# An antibody interface with a YorD domain-containing protein

The target was a bacteriophage SP-beta YorD domain-containing protein from Bacillus, or possibly one domain of it. Its site comprised a few strand residues, a nearby loop and a run of helical surface.

Target sequence: MIQVYRYDENLMFIEPMLISQKDEEGNYVIPSDCTTIPLPDSPSLFKAKFDAKKQKWIESATQEEIEAVLSSETIDDSPVSQLKQQNALLLMQLAEAQKQLQEQAETTSNLLLSLAEKGVL

Starting antibody Fv: VH: QVQLVQSGAEVKKPGASVKVSCKASGYTYPNEVIHWVRQAPGQGLEWMGRIRVADANIKYAPRLQDRVTMTRDTSTSTVYMELSSLRSEDTAVYYCAREIRNLLLYWGQGTTVTVSS VL: DVVMTQSPLSLPVTLGQPASISCKSSQSVDPDDPGTSFNWFQQRPGQSPRRLIYEISNRYSGVPDRFSGSGSGTDFTLKISRVEAEDVGVYYCMQVDNALFTFGQGTRLEIK

Here is the predicted structure of the unmutated complex.
């Protein structure tokens, strides 16, 4: 099977597909509305359009569309979400404090053993 | 409004595995990309990798690629990060973040994973 | 591997005074290359990171104009013209290079 990328009549990305059909020569049969050219790894395209002349995917979103996405704010207006964030931080602080206490106890134990071995205790 | 909601806190023993989920809600678009970033206590942000949801195209951070696995379920708009062979150094808050055009625009609330004996 | 080095790591500032945070990358950032970018994030105490500056110098909506970003090549700067109490937190630079994301180690801003 191979991965292909389907586009509409305006060359706009629709969906990925897996193709398994082969011709008599063993070559994969690629539908006419598909390309084997993958979407780019970086940057991700907001409105991916296939440029058939250059054989690549390009960004077709307008500047206004891009700016609308960039101007939207993530507002945490959920009390539950705020509490979950506080809980995550508190649990991380607790775990670090427990680790530090364990390390201090090990250090103290080693010191006491060393002092006992030298006859101070 | 776009939200990323992560699964709850986990406590694990060294050598175990953990699987954290991240569910997207609100507006989405076909070429969605989700990143995972972790933060150990008192430390900075460490990028773990990302998954493109449409085709499951993945990039892992080289330091973690042997232990991290990312998957997705398009029917529930959920991505997963699994970290295996856990060590105490893996104690961290694990964030998912949604990328648009190389920009990490939306962040989940974080999932605390504690690895202790 | 890209390495992002921030300085200072701890930045105590008097309220109302300016602050400046440096970030140096081991790899040059080309603003005309769509596969690369340079960004700043803010993380307030007890919160997830949030977006602050994109593509070196552009503020996201809702970011006060006292924040500004500048730089080129490997050297970048985030400035706060007049620090306010709400600015307390950790600031991270981040570079993208062909789907690989790298954070700086962070600069902790505190009011002294």
């Amino acid at each position: 099977m191979i991965q292909v990328y389907r586009y509409d009549e305006n060359l706009m990305f629709i969906e990925p597909m897996l193709i398994s059909q082969k011709d008599e020569e063993g070559n994969y049969v690629i539908p006419s509305d598909c390309t084997t050219i993958p979407l780019p790894d970086s940057p991700s395209l907001f409105k991916a359009k296939f440029d058939a002349k250059k054989q690549k995917w390009i960004e077709s979103a307008t500047q206004e569309e891009i700016e609308a996405v960039l101007s939207s704010e993530t507002i945490d207006d959920s009390p539950v979400s705020q509490l979950k964030q506080q809980n995550a931080l508190l649990l991380m602080q607790l775990a670090e404090a427990q680790k530090q206490l364990q390390e201090q106890a090990e250090t103290t134990s080693n010191l006491l053993l060393s002092l006992a071995e030298k006859g101070v205790l | 409004q776009v939200q990323l909601v992560q699964s709850g806190a986990e406590v694990k023993k060294p050598g175990a595995s953990v699987k954290v989920s991240c569910k997207a809600s609100g507006y989405t678009y076909p070429n969605e990309v989700i990143h995972w970033v972790r933060q150990a206590p008192g430390q900075g942000l460490e990028w773990m990798g990302r998954i493109r949801v449409a085709d499951a195209n993945i990039k892992y951070a080289p330091r973690l690629q042997d232990r991290v696995t990312m998957t997705r379920d398009t029917s529930t708009s959920t991505v997963y990060m699994e970290l295996s062979s856990l060590r105490s150094e893996d104690t961290a808050v694990y964030y998912c973040a949604r990328e648009i055009r190389n920009l990490l625009l939306y962040w989940g609330q974080g999932t605390t994973v504690t690895v202790s004996s | 591997d890209v390495v992002m080095t921030q300085s200072p790591l701890s930045l105590p500032v008097t309220l109302g005074q300016p602050a400046s945070i440096s970030c140096k990358s081991s790899q040059s950032v080309d603003p005309d290359d769509p596969g690369t970018s340079f960004n700043w994030f803010q993380q307030r105490p007890g919160q997830s990171p949030r977006r602050l500056i994109y593509e070196i110098s552009n503020r996201y909506s809702g970011v006060p104009d006292r924040f500004s970003g500048s730089g080129s090549g490997t050297d970048f700067t985030l400035k706060i013209s007049r620090v306010e109490a709400e600015d307390v937190g950790v600031y991270y630079c981040m570079q993208v290079d062909n789907a690989l994301f790298t954070f700086g180690q962070g600069t902790r801003l505190e009011i002294k």

All structures and binding effects described here were predicted by a model and are not experimental findings. Numbering runs sequentially along each chain, without an antibody scheme. Antibody residues are marked heavy or light, and unmarked residues belong to the target. Each mutant was built on, and compared with, the best design so far, called the reference.

## The patch around F13 and P16

Relative to the starting reference, heavy Y29F + heavy A54P was predicted to bind about the same. In CDR-H1, heavy F29 lay against F46 as the tyrosine had, suggesting that this contact did not need the hydroxyl. In CDR-H2, alanine had only grazed P16, whereas proline rested against F13. Neither mutation was kept.

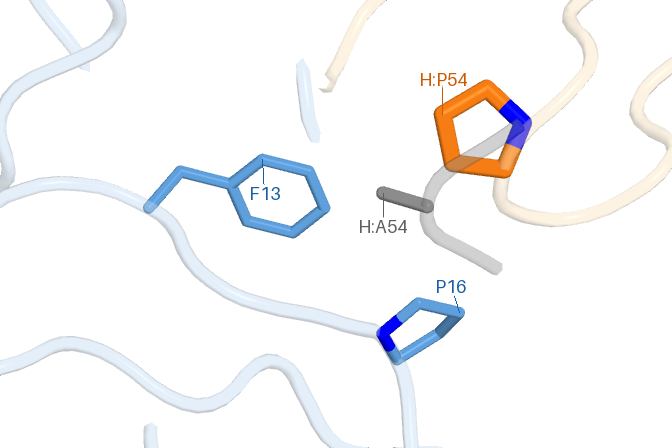
Heavy A54P near F13 and P16, with the old side chain gray, the new one orange and target residues blue. Each close-up shows one of several predicted models, with close polar atoms joined by dashes; the text follows the consensus of the predictions, so the two can differ.

Introducing heavy P30A left predicted binding essentially intact, and the reference stayed. Alanine met F13 just as the CDR-H1 proline had, so the ring appeared dispensable. A hydrogen bond from heavy Y106 to S72 disappeared at no evident cost.

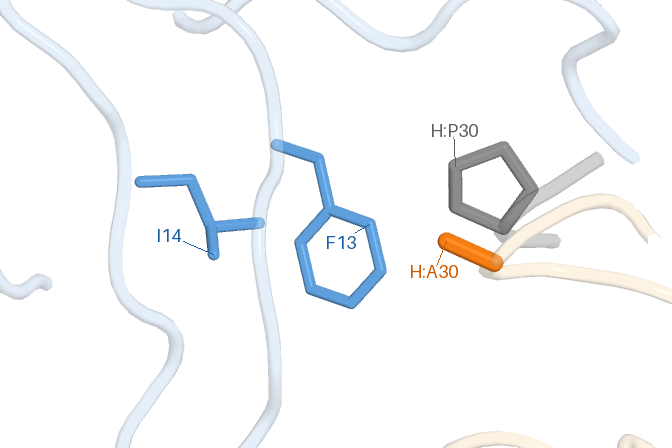
Heavy P30A beside F13 and I14, with the old binder laid onto the new pose.

The heavy D55W + heavy N102H mutant bound more weakly than the reference in the model. The CDR-H2 aspartate had hydrogen-bonded to Y5 and touched P16. Tryptophan spread over Y5, F13, P16 and L39 but gave up that bond. In CDR-H3, histidine preserved asparagine's bond to S42 and its contact with P43. The tryptophan was therefore the likelier cause, although the mutations were not separated.

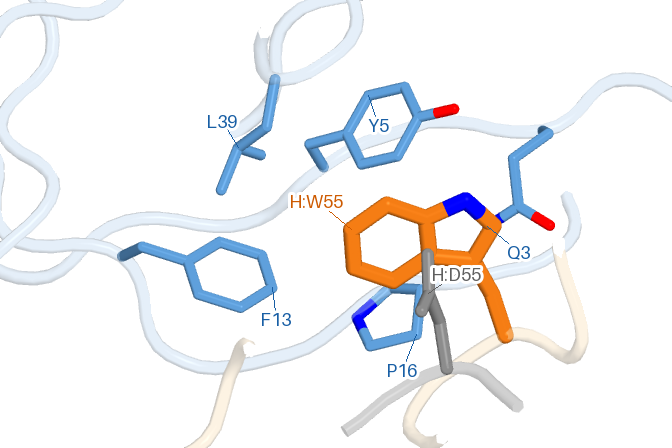
Heavy D55W among Q3, Y5, F13, P16 and L39.

## The D41–F46 loop and the helix at L70

Carrying heavy Y29F + light G35S, the antibody was expected to attach about as firmly as the reference. Phenylalanine again preserved the contact with F46. In CDR-L1, glycine had merely brushed S42 and P43, and serine settled against S42. This added contact brought no clear benefit, and the pair was set aside.

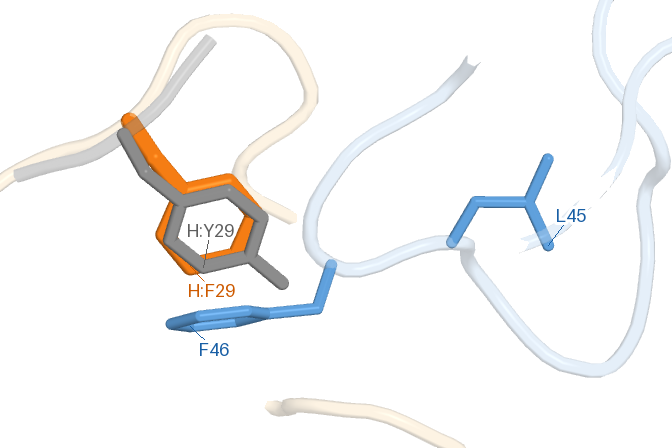
Heavy Y29F beside L45 and F46, with the old binder superimposed on the new pose.

Light Y54P + light S61N yielded an antibody with much the same predicted grip, leaving the reference unchanged. Proline lost the framework tyrosine's contact with L70, while the CDR-L2 asparagine stayed against S71 without serine's hydrogen bond to its backbone. Heavy L103 now reached L70, which may have compensated.

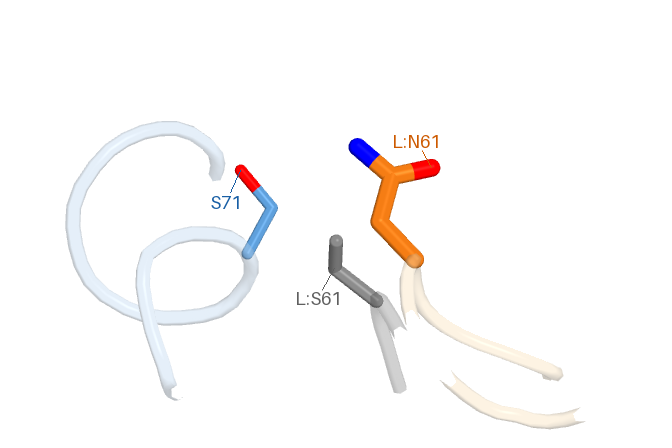
Light S61N next to S71, with the old binder laid onto the new pose.

When heavy E99G + light G35D was introduced, the computed complex was weaker. Heavy E99 in CDR-H3 had hydrogen-bonded to S44, which glycine has no side chain to do, and aspartate may have been unwelcome near a loop bearing the acidic D41. The mutant could not be placed reliably on the target, so both ideas remained conjecture.

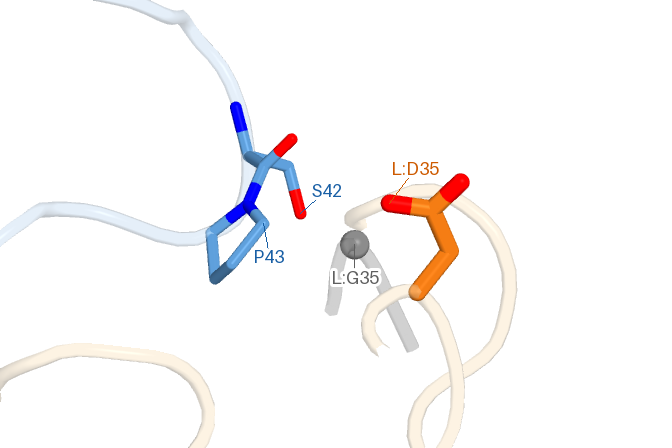
Light G35D with S42 and P43.

Compared with the reference, heavy N102I + light P34V was predicted to bind worse. Both positions touched P43 before and after, but isoleucine could not reproduce the hydrogen bond from heavy N102 to S42. Depriving that serine of a polar partner was a plausible cause, though removing a proline could also have loosened CDR-L1.

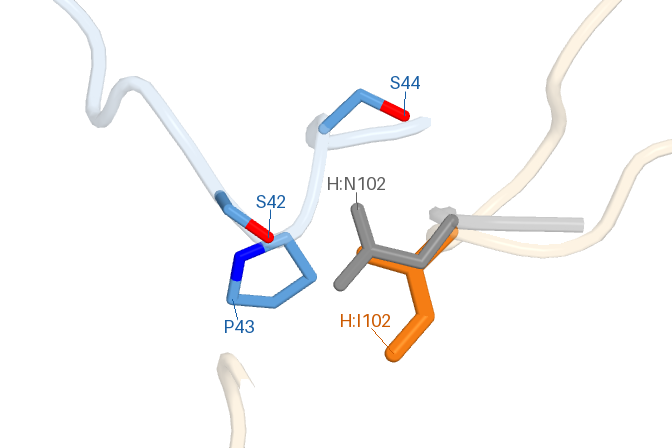
Heavy N102I beside S42, P43 and S44.

Introducing heavy R101Q + heavy L105F left modelled binding about level, and the pair was not adopted. Glutamine kept the backbone hydrogen bond to S44 and replaced arginine's salt bridge to E59 with a hydrogen bond. Further along CDR-H3, phenylalanine took over leucine's contact with L70. The antibody shifted, gaining packing at L70, E73 and L89 while losing hydrogen bonds to S71 and S72, so gains and losses may have cancelled.

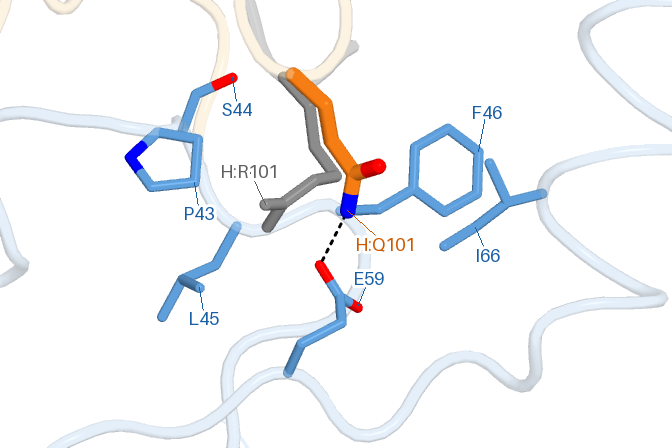
Heavy R101Q with the P43–F46 stretch, E59 and I66.

Set against the reference, the heavy Y29R + light A99D mutant was the weaker predicted binder. Arginine retained the F46 contact and added a hydrogen bond to the L45 backbone. In CDR-L3, light A99 had bonded to S42 through its backbone. Aspartate instead pressed against S42 and D41, bringing two negative charges together, and the salt bridge from heavy K59 to D41 was lost. Repulsion seemed a reasonable explanation, even though heavy R52 gained a bridge to D41.

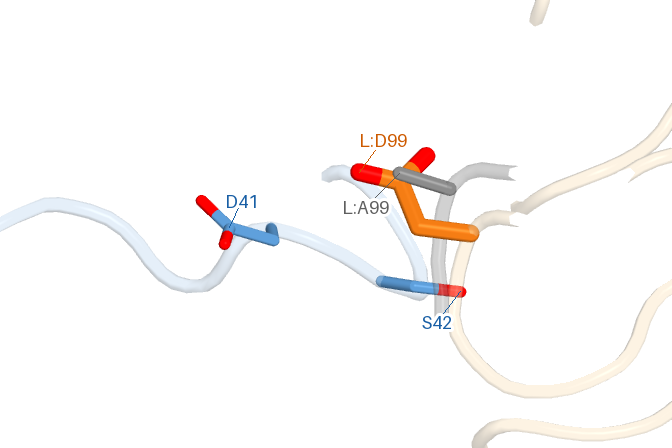
Light A99D beside D41 and S42.

With heavy Y29H + heavy N31Q, the antibody was expected to attach with roughly equal firmness, so the starting design remained the reference. Histidine offered F46 another flat ring. The longer glutamine exchanged asparagine's hydrogen bond to the L45 backbone for contact with F13. This part of CDR-H1 appeared to accept several solutions.

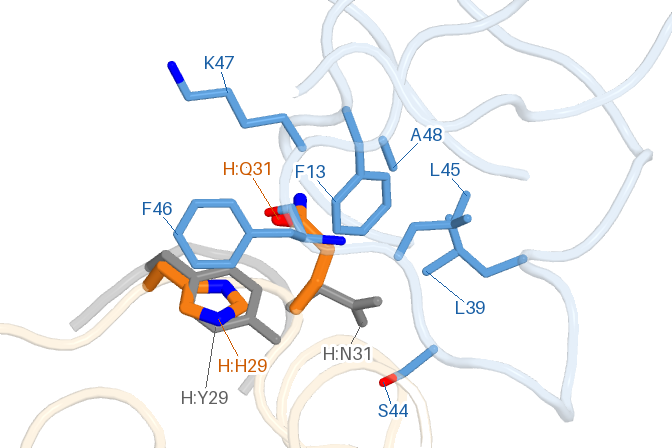
Heavy N31Q and heavy Y29H with F13, L39 and the S44–A48 stretch.

## CDR-H2 and CDR-L1, from P16 to P43

Heavy A54P + light P34D yielded an antibody predicted to grip more firmly, and it became the reference. Heavy P54 lay against both F13 and P16, a nonpolar pair suited to its ring, where alanine had scarcely reached P16. Light D34 kept the contact with P43. Elsewhere, heavy R52 gained a salt bridge to D41, heavy R101 met P43 and heavy L103 met L70. Because heavy A54P had made no clear difference alongside heavy Y29F, the proline alone could not be credited.

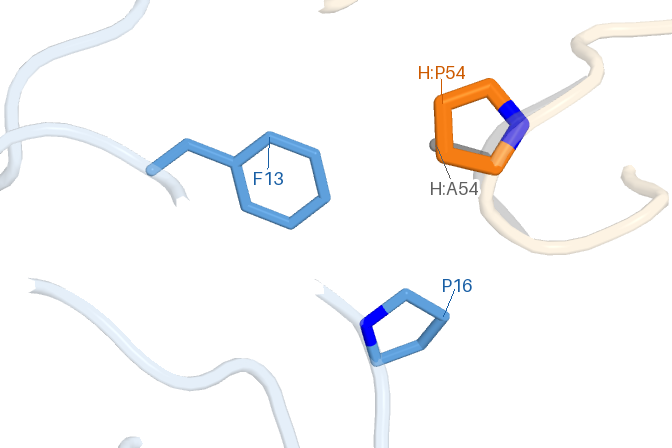
Heavy A54P beside F13 and P16, with the old binder superimposed on the new pose.

When heavy R50E was introduced into this reference, the modelled complex was weaker. The CDR-H2 arginine had formed a salt bridge with D41, whereas glutamate hardly touched it. A new hydrogen bond from heavy N57 to D41 apparently did not compensate, and a separate bridge from light R50 to D77 also disappeared. As a single mutation, this gave more direct support to the idea that D41 favored a positive partner.

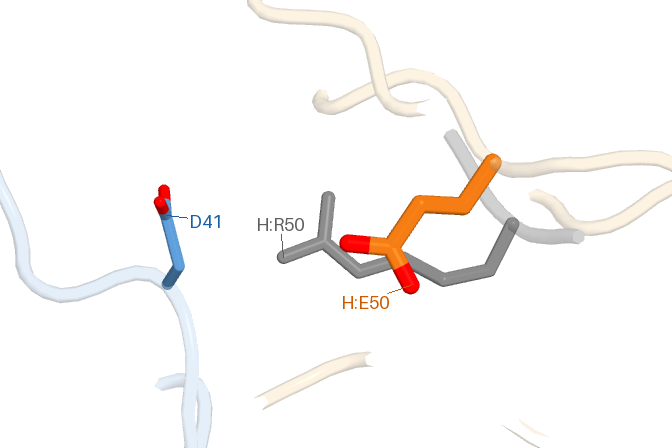
Heavy R50E next to D41.

Relative to the reference, heavy Y106N + light G35H was predicted to bind better, and both mutations were carried forward. Glycine had only skimmed S42, but histidine, with its polar ring, both leaned on it and hydrogen-bonded to it. Heavy position 106 traded a marginal contact with T74 for one with E73, and heavy R98 gained a salt bridge to E73. Either region could have supplied the gain, which came despite losing the bridge from heavy R52 to D41 and the backbone bond from heavy R101 to S44.

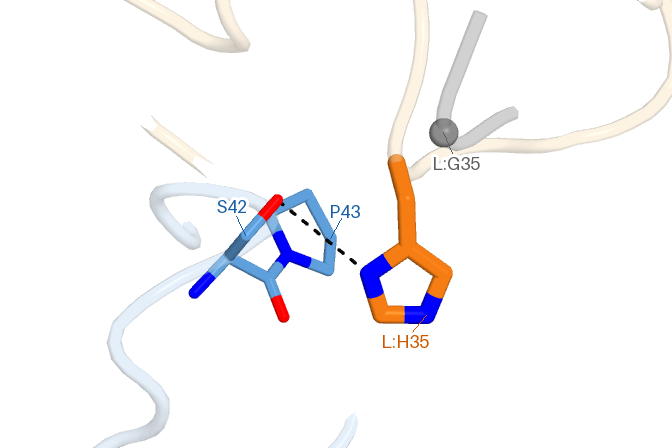
Light G35H beside S42 and P43.

## The strands at E59 and Y5, and the helical surface

Introducing heavy R101Y + light Y54M lowered predicted binding sharply. Arginine had lain along L45, F46 and E59 and paired its charge with E59. Tyrosine touched P43 and E59 and made a backbone bond with S44, but could not form the salt bridge. Methionine kept the light chain's contact with L70. The antibody also moved, and light H35 lost its bond to S42, so the damage probably extended beyond one charge pair.

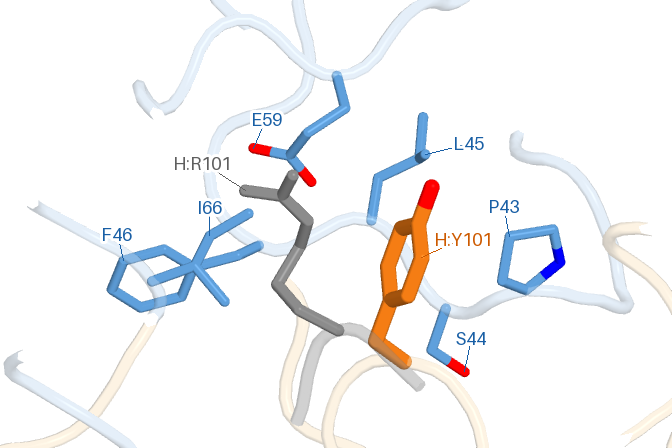
Heavy R101Y with the P43–F46 stretch, E59 and I66.

The heavy P54S + heavy R101L mutant bound more weakly than the reference in the model. Serine touched F13 where proline had touched P16, and leucine found F46 and I66 but offered E59 no polar partner. Hydrogen bonds from heavy D55 to Y5 and from heavy E99 to S44 also vanished. A need for a salt bridge or hydrogen bond to E59 would fit all three replacements of heavy R101, although none was tried alone.

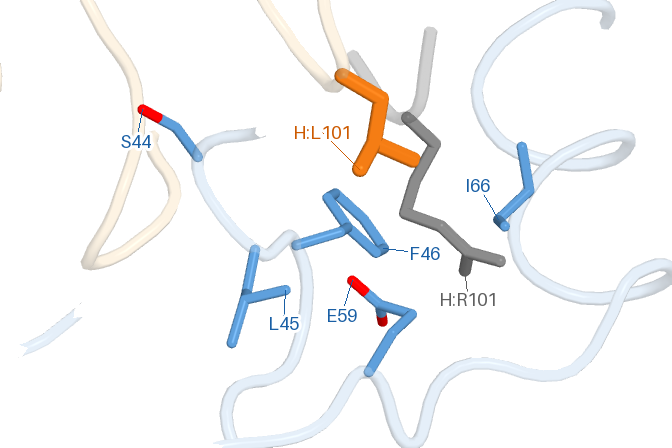
Heavy R101L among S44, L45, F46, E59 and I66.

Carrying heavy D55L + heavy N57H, the antibody was expected to attach less firmly. Like tryptophan earlier, leucine covered Y5, F13, P16 and L39 while sacrificing the bond to Y5. Histidine made only glancing contacts, as asparagine had. The antibody shifted, and heavy R52 lost its hydrogen bonds to the backbone of L39 and P40. Broader hydrophobic coverage seemed a poor exchange for these polar bonds.

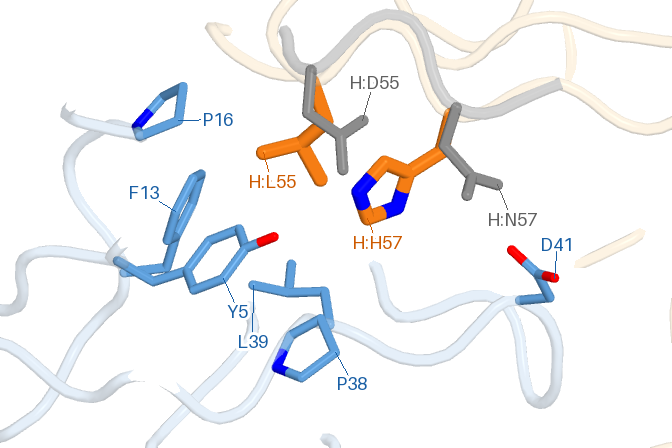
Heavy D55L and heavy N57H with Y5, F13, P16, P38, L39 and D41, with the old binder laid onto the new pose.

Heavy L105F alone yielded a firmer predicted grip and was kept. Leucine had rested on L70, while the larger ring reached both L70 and E73. Other packing appeared too, with heavy I100 on V69, heavy Q1 on E73 and heavy V5 on L89, suggesting a closer fit along the helical surface. Earlier, heavy R101Q may have masked this benefit, or the benefit may have depended on the mutations adopted since.

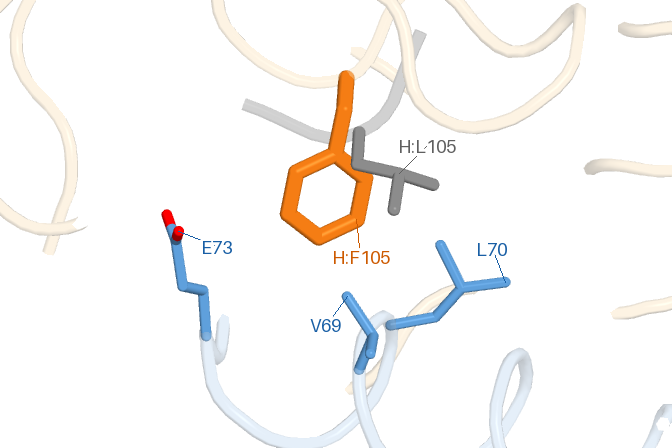
Heavy L105F beside V69, L70 and E73.

## The interface as a whole

The best design combined heavy A54P + heavy L105F + heavy Y106N + light P34D + light G35H. It was predicted to bind far better than the starting antibody, and its interface was modelled with confidence.

Final sequence: VH: QVQLVQSGAEVKKPGASVKVSCKASGYTYPNEVIHWVRQAPGQGLEWMGRIRVPDANIKYAPRLQDRVTMTRDTSTSTVYMELSSLRSEDTAVYYCAREIRNLLFNWGQGTTVTVSS VL: DVVMTQSPLSLPVTLGQPASISCKSSQSVDPDDDHTSFNWFQQRPGQSPRRLIYEISNRYSGVPDRFSGSGSGTDFTLKISRVEAEDVGVYYCMQVDNALFTFGQGTRLEIK

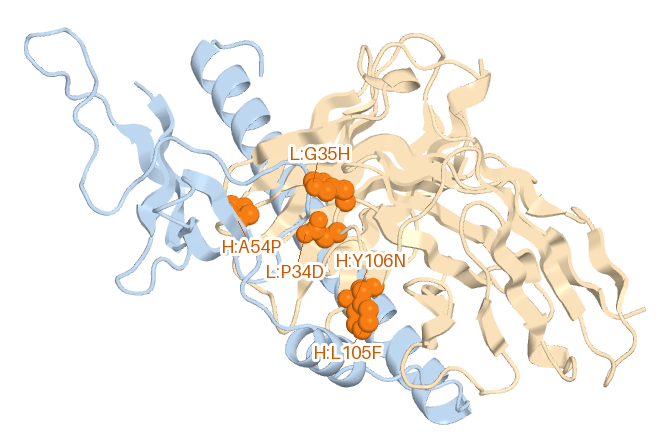
The whole final complex, with the target pale blue, the binder pale orange and side chains that differ from the start as orange spheres.

At the D41–F46 loop, the predictions favored a positive charge at heavy 50 facing D41, and hydrogen-bonding side chains, such as light H35 and heavy E99, facing S42 and S44. Heavy 29 accepted several aromatic rings against F46. At the strands, they favored heavy D55 bonded to Y5, a compact proline at heavy 54 beside F13 and P16, and heavy R101 paired with E59.

Around L70, the models preferred hydrophobic packing from heavy I100, heavy L103 and an aromatic ring at heavy 105. Polar contacts bordered this patch, with heavy R98 and heavy N106 meeting E73, and light R44 and light R50 meeting D77.

The predictions argued against acids close to D41, as at heavy 50 or light 99, and against trading the polar bonds of heavy 55, 101 or 102 for hydrophobic bulk. Of these preferences, only those at heavy 50 and heavy 105 rested on single mutations, and the others were inferred from paired mutations and modelled contacts.